The target is a cell wall galactomannoprotein from Aspergillaceae: MNLRAILTALSLDVLVASAAGVPATATALTNTLHIMMALSSLTANSAIDIFTWTADHFLPDVYGGFELITTAAENEVVVLSNSQEAVAGAINESMQKEICEMYRAFADVHRILLGVIIGKKDILAMVLSNATAAPPDVLPTIEDRLNECSKAIASLTQLTLPLVPICVGGILDDQRRYNELTEELKLVLH

The starting design is a 65-residue minibinder: MTKKEKVKRLREKQAKLNKKQVKMLERFLEELGPESPEKTKQLDRDFIEYLKDSTKELEEKNKKD

Modelled complex:
């Protein structure tokens, strides 16, 4: 029921399958689709929470959101890395379209999340000013989580592109657009 | 656009995506054969349940706003 619990169960399943060797093609494809859907849902939940919460919840929600997205993206990288040849040989055009649709849905919501955080920069500055009269340890933590999240998404993208030649241009455009917002957010965090 | 209006539109967008994903997952569950691991089928069912419950919650919150 809980999305975090579903992601945890999926992560354990991926690790067990990896230890047992090359997973079956149908299982690898299904796990790929599950993790892509989890990425979209996690990102949307984080964006909604950040929109609706008070200043007291804003910072934990940003940290938690990036952590969950990073975990899901890293799990997808594990699945694709362990099953690249089997998955690549099995993907037909219909499956490429579905993977494309899921990635693009994630990318769209990820841009919205980044935009929401950027749009709340005055709240972020206020929370950090009030929480620390001393060094702002929280600011490096947010940027560290953003950097790890961006690295995980970049790795996922590199492994996804060979699977979906029909939408490489769309995915690269999506990546460019959310990377622009990532850089803008880094400037806001300073 | 107001903060309340932006949240309402984001909830609508996610509910629409959830419904599309439920249809996709239901098709995949049917396409998974008896040789597919039960854990994979159960995760598919768990995602379907999560997405349906999430859709209800998003729509209920939008009615209250």
């Amino acid at each position: 029921m809980n999305l975090r619990a579903i992601l945890t169960a999926l992560s354990l399943d991926v690790l067990v399958a990896s230890a047992a060797g090359v997973p079956a093609t149908a299982t690898a494809l299904t796990n790929t689709l599950h993790i892509m859907m989890a990425l979209s849902s996690l990102t949307a939940n984080s964006a909604i929470d950040i929109f609706t919460w008070t200043a007291d919840h804003f910072l934990p929600d940003v940290y938690g959101g990036f952590e969950l997205i990073t975990t899901a993206a890293e799990n997808e990288v594990v699945v694709l890395s362990n099953s690249q040849e089997a998955v690549a040989g099995a993907i037909n055009e219909s499956m490429q379209k579905e993977i494309c649709e899921m990635y693009r849905a994630f990318a769209d919501v990820h841009r919205i999340l980044l935009g929401v955080i950027i749009g709340k920069k005055d709240i972020l500055a206020m929370v950090l000013s009030n929480a620390t009269a001393a060094p702002p340890d929280v600011l490096p933590t947010i940027e560290d989580r953003l950097n790890e999240c961006s690295k995980a998404i970049a790795s996922l993208t590199q492994l996804t592109l060979p699977l979906v030649p029909i939408c490489v241009g769309g995915i690269l455009d999506d990546q460019r657009r959310y990377n622009e917002l990532t850089e803008e957010l880094k400037l806001v965090l300073h | 656009m107001t903060k309340k209006e932006k949240v309402k539109r984001l909830r609508e967008k996610q509910a629409k995506l959830n419904k599309k994903q439920v249809k996709m997952l239901e098709r995949f569950l049917e396409e998974l054969g008896p040789e597919s691991p039960e854990k994979t089928k159960q995760l598919d069912r768990d995602f379907i349940e999560y997405l349906k419950d999430s859709t209800k919650e998003l729509e209920e919150k939008n009615k209250k706003d």

The site is largely helical. The binder's first helix runs from target F51 and I112, past M37 and M102, to L33 and M95, making salt bridges with target D108, E101 and E98 along the way. Its second helix lies against target T30, H34 and the N-terminal stretch around I6. Every structure and outcome here is computed, with binding judged from predicted interfaces rather than measured. Mutations always refer to the binder, and the starting design is the first parent sequence.

We begin with L25F, at a first-helix leucine that rests against target M37. The variant ranks lower and is dropped. It has no reliable docked model, so we can only suspect that the ring is too bulky here.

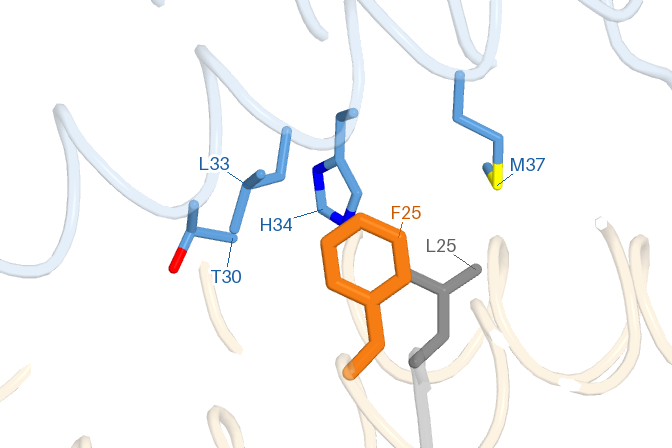
L25F near target L33, H34 and M37, with the old side chain in gray, the new one in orange and target residues in blue. Dashes in these pictures mark polar contacts in a single prediction; the text follows the consensus of the predictions, so the two can differ.

F47K replaces a second-helix ring that contacts target I6, H34 and A38. Predicted binding is weaker, and the parent sequence stays. The complex is too uncertain to read, but a charge probably suits this mostly nonpolar patch poorly.

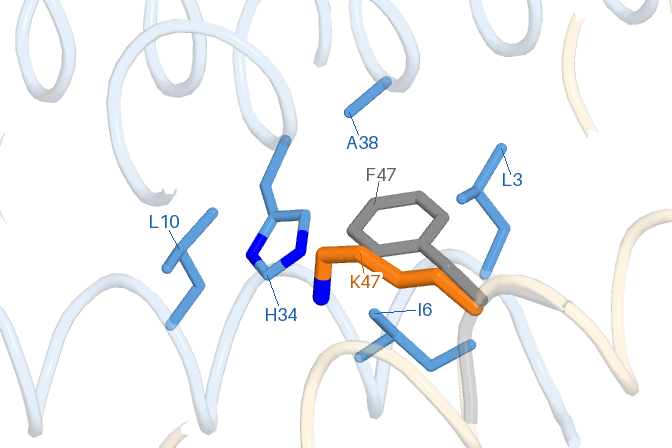
F47K laid onto the earlier design's pose, with target I6, H34 and A38.

On the same helix, D44Y removes an aspartate that lies against target H34 and hydrogen bonds to it. This is expected to hurt and is not kept. No dependable pose emerges; losing the carboxylate and adding bulk are both plausible causes.

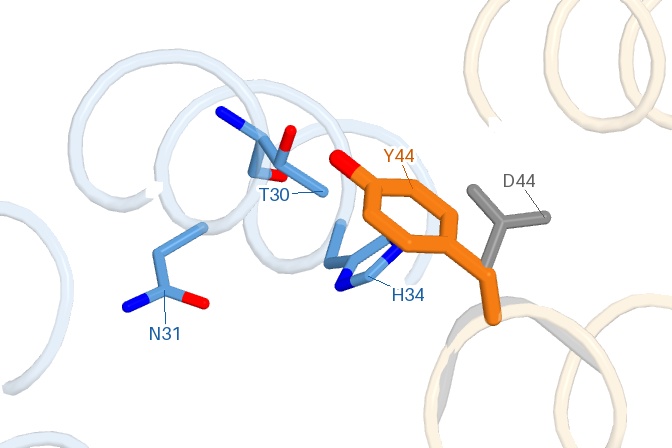
D44Y laid onto the earlier design's pose, with target T30, N31 and H34.

M24K changes a first-helix methionine that sits among target M37, E98 and M102. It is computed to be unfavorable and is set aside. The binder cannot be placed with confidence, but the nearby glutamate seems not to compensate for putting a charge between methionines.

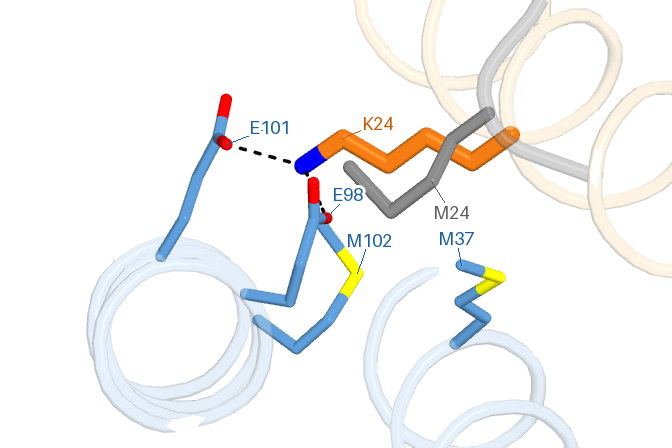
M24K with target M37, E98, E101 and M102.

Y50F removes the hydroxyl from a second-helix tyrosine that touches target L3 and I6 and hydrogen bonds to target N45. The variant ranks lower, so the tyrosine stays. The pose is uncertain, though the lost hydrogen bond is a natural suspect.

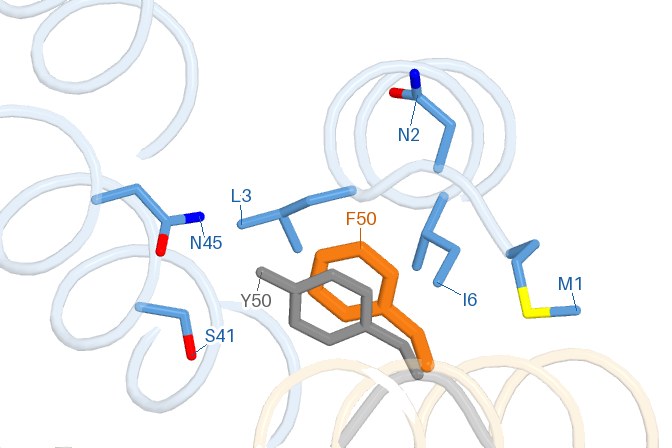
Y50F laid onto the earlier design's pose, with target L3, I6 and N45.

Q21K alters a glutamine in the middle of the first helix, next to target M37. Predicted binding is stronger, and this becomes the parent sequence. The lysine lies along target M37 and M102 and hydrogen bonds to target S40, S41 and the M37 backbone. Its long stem probably suits the methionines while carrying the amine out to polar partners.

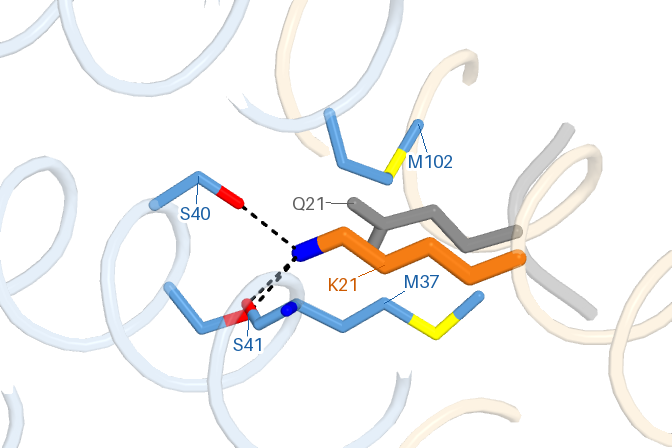
Q21K with target M37, S40, S41 and M102.

A turn away, L17F enlarges a leucine that now contacts target M102 and A105. It ranks far lower and is discarded. With no trustworthy pose, the reason is a guess: the helices may approach too closely here to admit a ring.

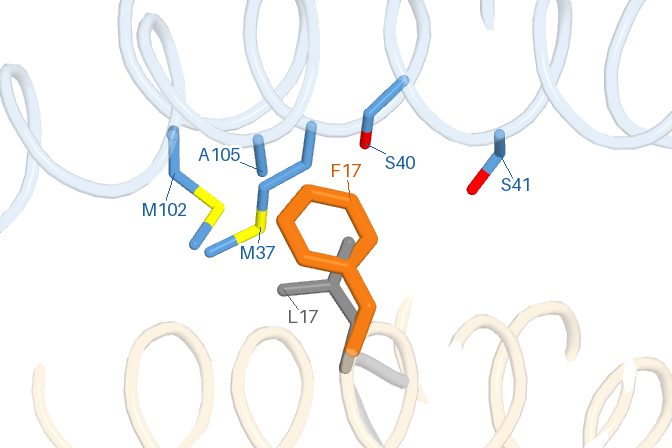
L17F laid onto the earlier design's pose, with target M102 and A105.

Q14E+L17W changes that leucine together with a glutamine that touches target A44. The pair is expected to hurt badly, and neither mutation is kept. Again the docking is unreliable. Crowding at position 17 would agree with L17F, but the new charge at 14 may also contribute.

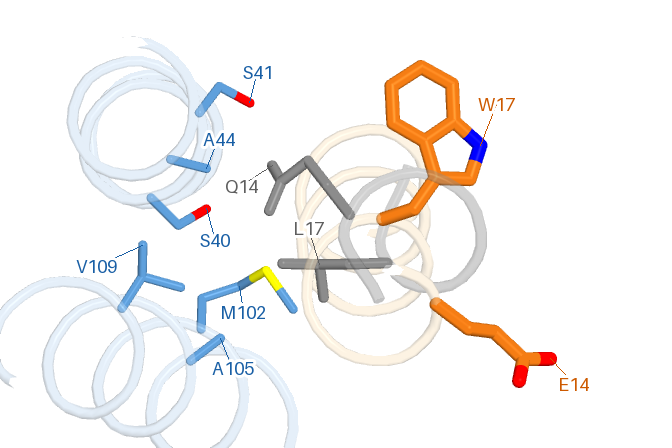
Q14E+L17W laid onto the earlier design's pose, with target A44, M102 and A105.

F28W+F47M changes a ring on each helix. In the parent sequence, binder F28 only grazes target T30 and M95, while binder F47 contacts target L3, I6, H34, M37 and A38. Predicted binding is much stronger, and both are carried forward. The tryptophan reaches target L29, L33, M95 and I99 and hydrogen bonds to target E98, whereas the methionine retains only target L3. Elsewhere, binder L32 meets target M95 and binder D46 meets target I6. The indole seems to fill an underused hydrophobic pocket, but neither mutation is tested alone, so the credit cannot be divided.

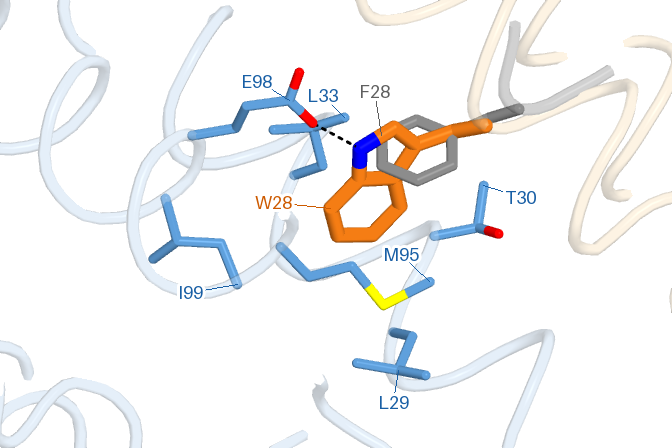
F28W with target L29, L33, M95, E98 and I99.

L10F+L51R replaces a first-helix leucine that contacts target A47, I48 and I112, and a second-helix leucine that just brushes target S41. The variant is computed to be strongly unfavorable and is dropped. The phenylalanine touches target A44, I48, V109 and I112, and the arginine lies against target M37, hydrogen bonding to its backbone and to target S41. However, binder V7 loses target T52, W28 loses target I99, and L32 trades target M95 for A26. Either mutation may be shifting the first helix out of its seat.

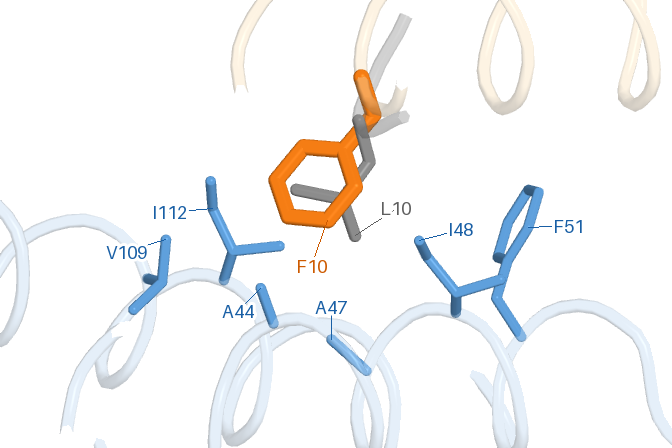
L10F with target A44, I48, V109 and I112.

L51F revisits the leucine that skims target S41. This variant ranks higher and becomes the parent sequence. The ring settles against target M37, although binder L43, D46 and M47 lose touch with target D13, I6 and L3, respectively. Aromatic rings pair well with methionine, which may outweigh those losses.

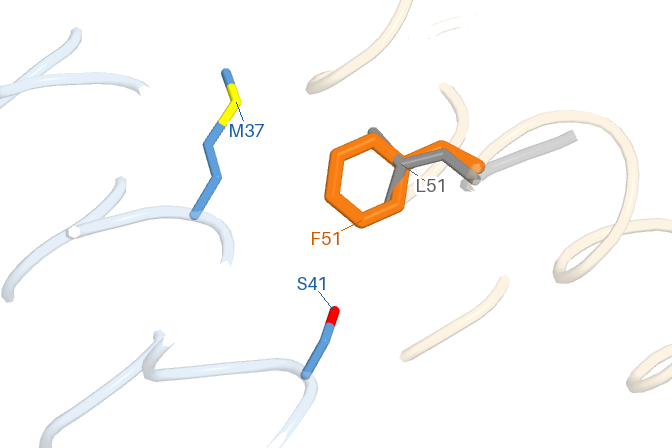
L51F with target M37 and S41.

V7A+Y50R shortens a valine that touches target F51 and replaces the tyrosine, now against target N2, L3 and I6. Predicted binding is weaker, so the parent sequence stands. The alanine still reaches target F51, but the arginine keeps only target I6. The first helix gains contacts with target I48, F51 and E101, while the second loses some with target M1 and A9. Poorer coverage of the target's N-terminus may be responsible, though the valine change could matter too.

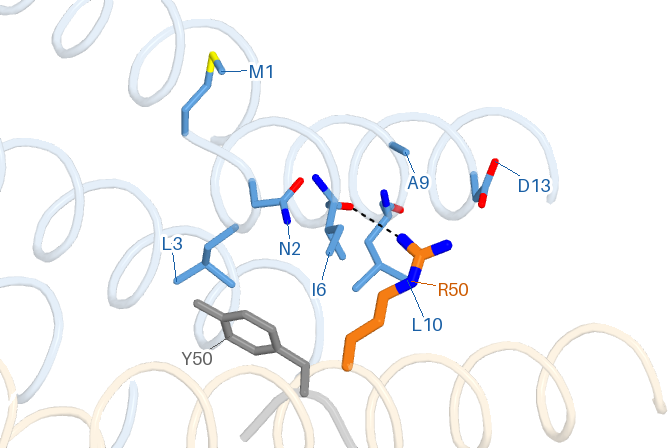
Y50R with target N2, L3 and I6.

M24I returns to the methionine, which now contacts target M37, E98, E101 and M102. The ranking is essentially unchanged, and the mutation is not adopted. Isoleucine keeps target M37 and E98 and adds L33, while binder K20 takes up contact with target E101. Taken with M24K, this suggests that nonpolar character matters more here than exact shape.

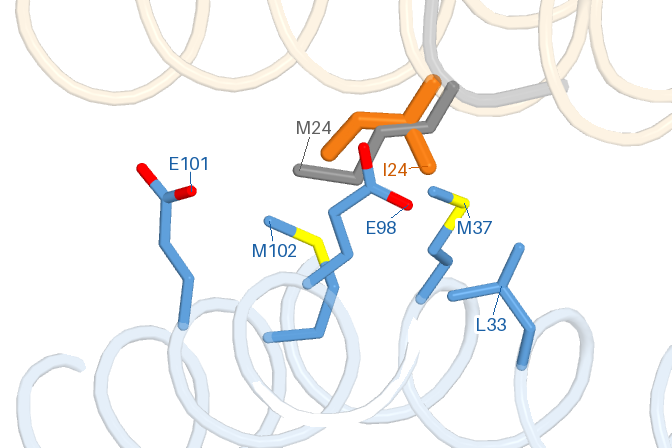
M24I with target L33, M37, E98 and M102.

In the loop between the binder's helices, S36L replaces a serine that scarcely reaches target A26 and T30. It is expected to help and joins the parent sequence. Leucine makes fuller contact with both, probably extending the hydrophobic interface over their methyl groups.

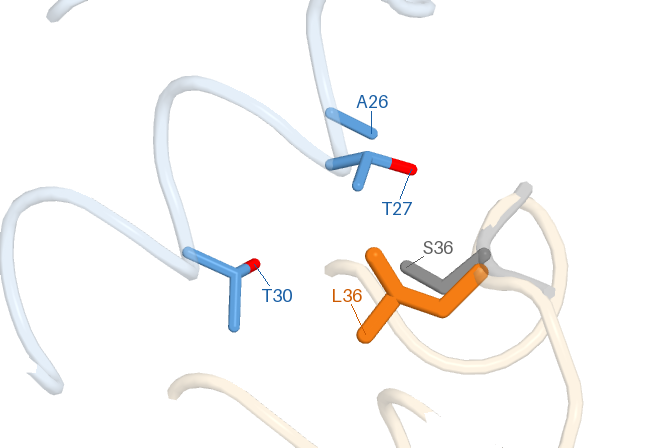
S36L with target A26, T27 and T30.

D46I changes a second-helix aspartate beside target M1. Predicted binding is about the same, and the aspartate stays. Isoleucine touches target M1 and I6, binder L32 gains target A26 and binder M47 gains target L10, while binder Y50 loses target N2. These contacts do not explain the lack of benefit.

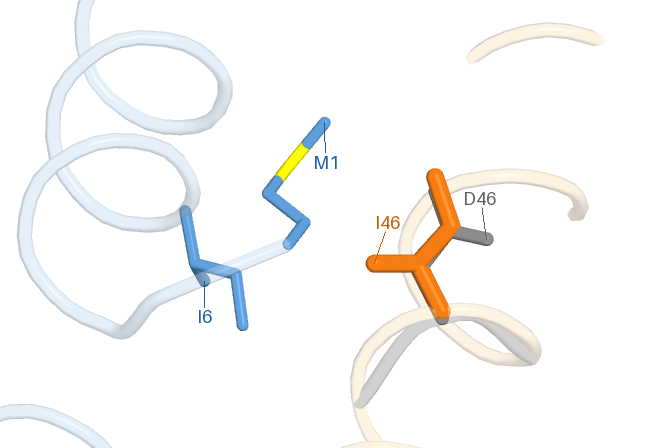
D46I with target M1 and I6.

T40Q lengthens a second-helix threonine that hydrogen bonds to target D13 and touches target T30. The effect is computed to be neutral, so it is not kept. Glutamine lies against target T27 and T30 and hydrogen bonds to target T27 and N31, apparently exchanging one polar attachment for another of similar worth.

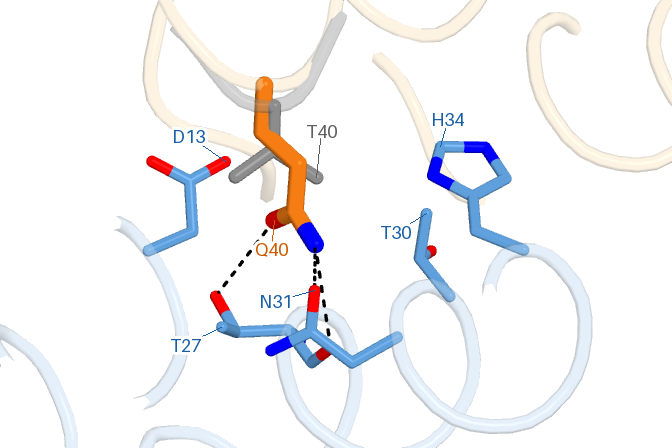
T40Q with target D13, T27, T30 and N31.

T40L puts a nonpolar side chain in place of the same threonine beside target D13 and T30. It ranks level with the parent sequence, which again stands. Leucine contacts target T27, T30 and H34, and that packing may offset the lost hydrogen bond.

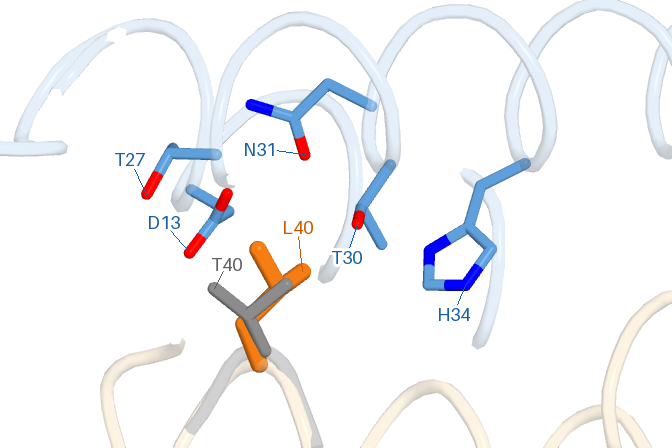
T40L with target D13, T27, T30 and H34.

The best design overall is Q21K+F28W+S36L+F47M+L51F, which ranks far higher than the start and has a confidently predicted interface: MTKKEKVKRLREKQAKLNKKKVKMLERWLEELGPELPEKTKQLDRDMIEYFKDSTKELEEKNKKD

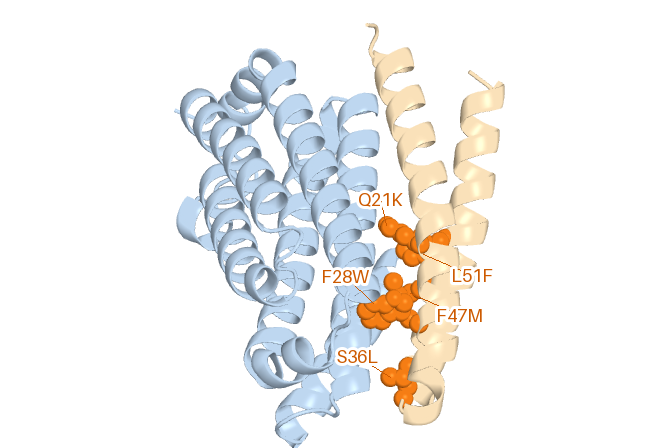
The final complex, with the target in pale blue, the binder in pale orange and side chains that differ from the start as orange spheres.

For this target, the predictions favor a binder that covers the hydrophobic surface around M37 and satisfies the polar groups beside it. Target M37 is met by leucine at binder position 25, methionine or isoleucine at 24, phenylalanine at 51, and a lysine at 21 that also reaches target S40 and S41. The best models place tryptophan at 28, against target L29, L33, M95 and I99, though it is only tested together with methionine at 47. Leucine is favored at loop position 36, over target A26 and T30, as are aspartate at 44, facing target H34, and tyrosine at 50, by the target's N-terminus. Binder K13, K20 and R27 retain salt bridges to target D108, E101 and E98, but their contribution is untested.

The predictions argue against aromatic rings at binder positions 17, 25 and 44, lysine at 24 or 47, and the combinations L10F+L51R and V7A+Y50R. Positions 40 and 46 accept the polar and nonpolar side chains tried, and added contacts there bring no predicted gain in binding.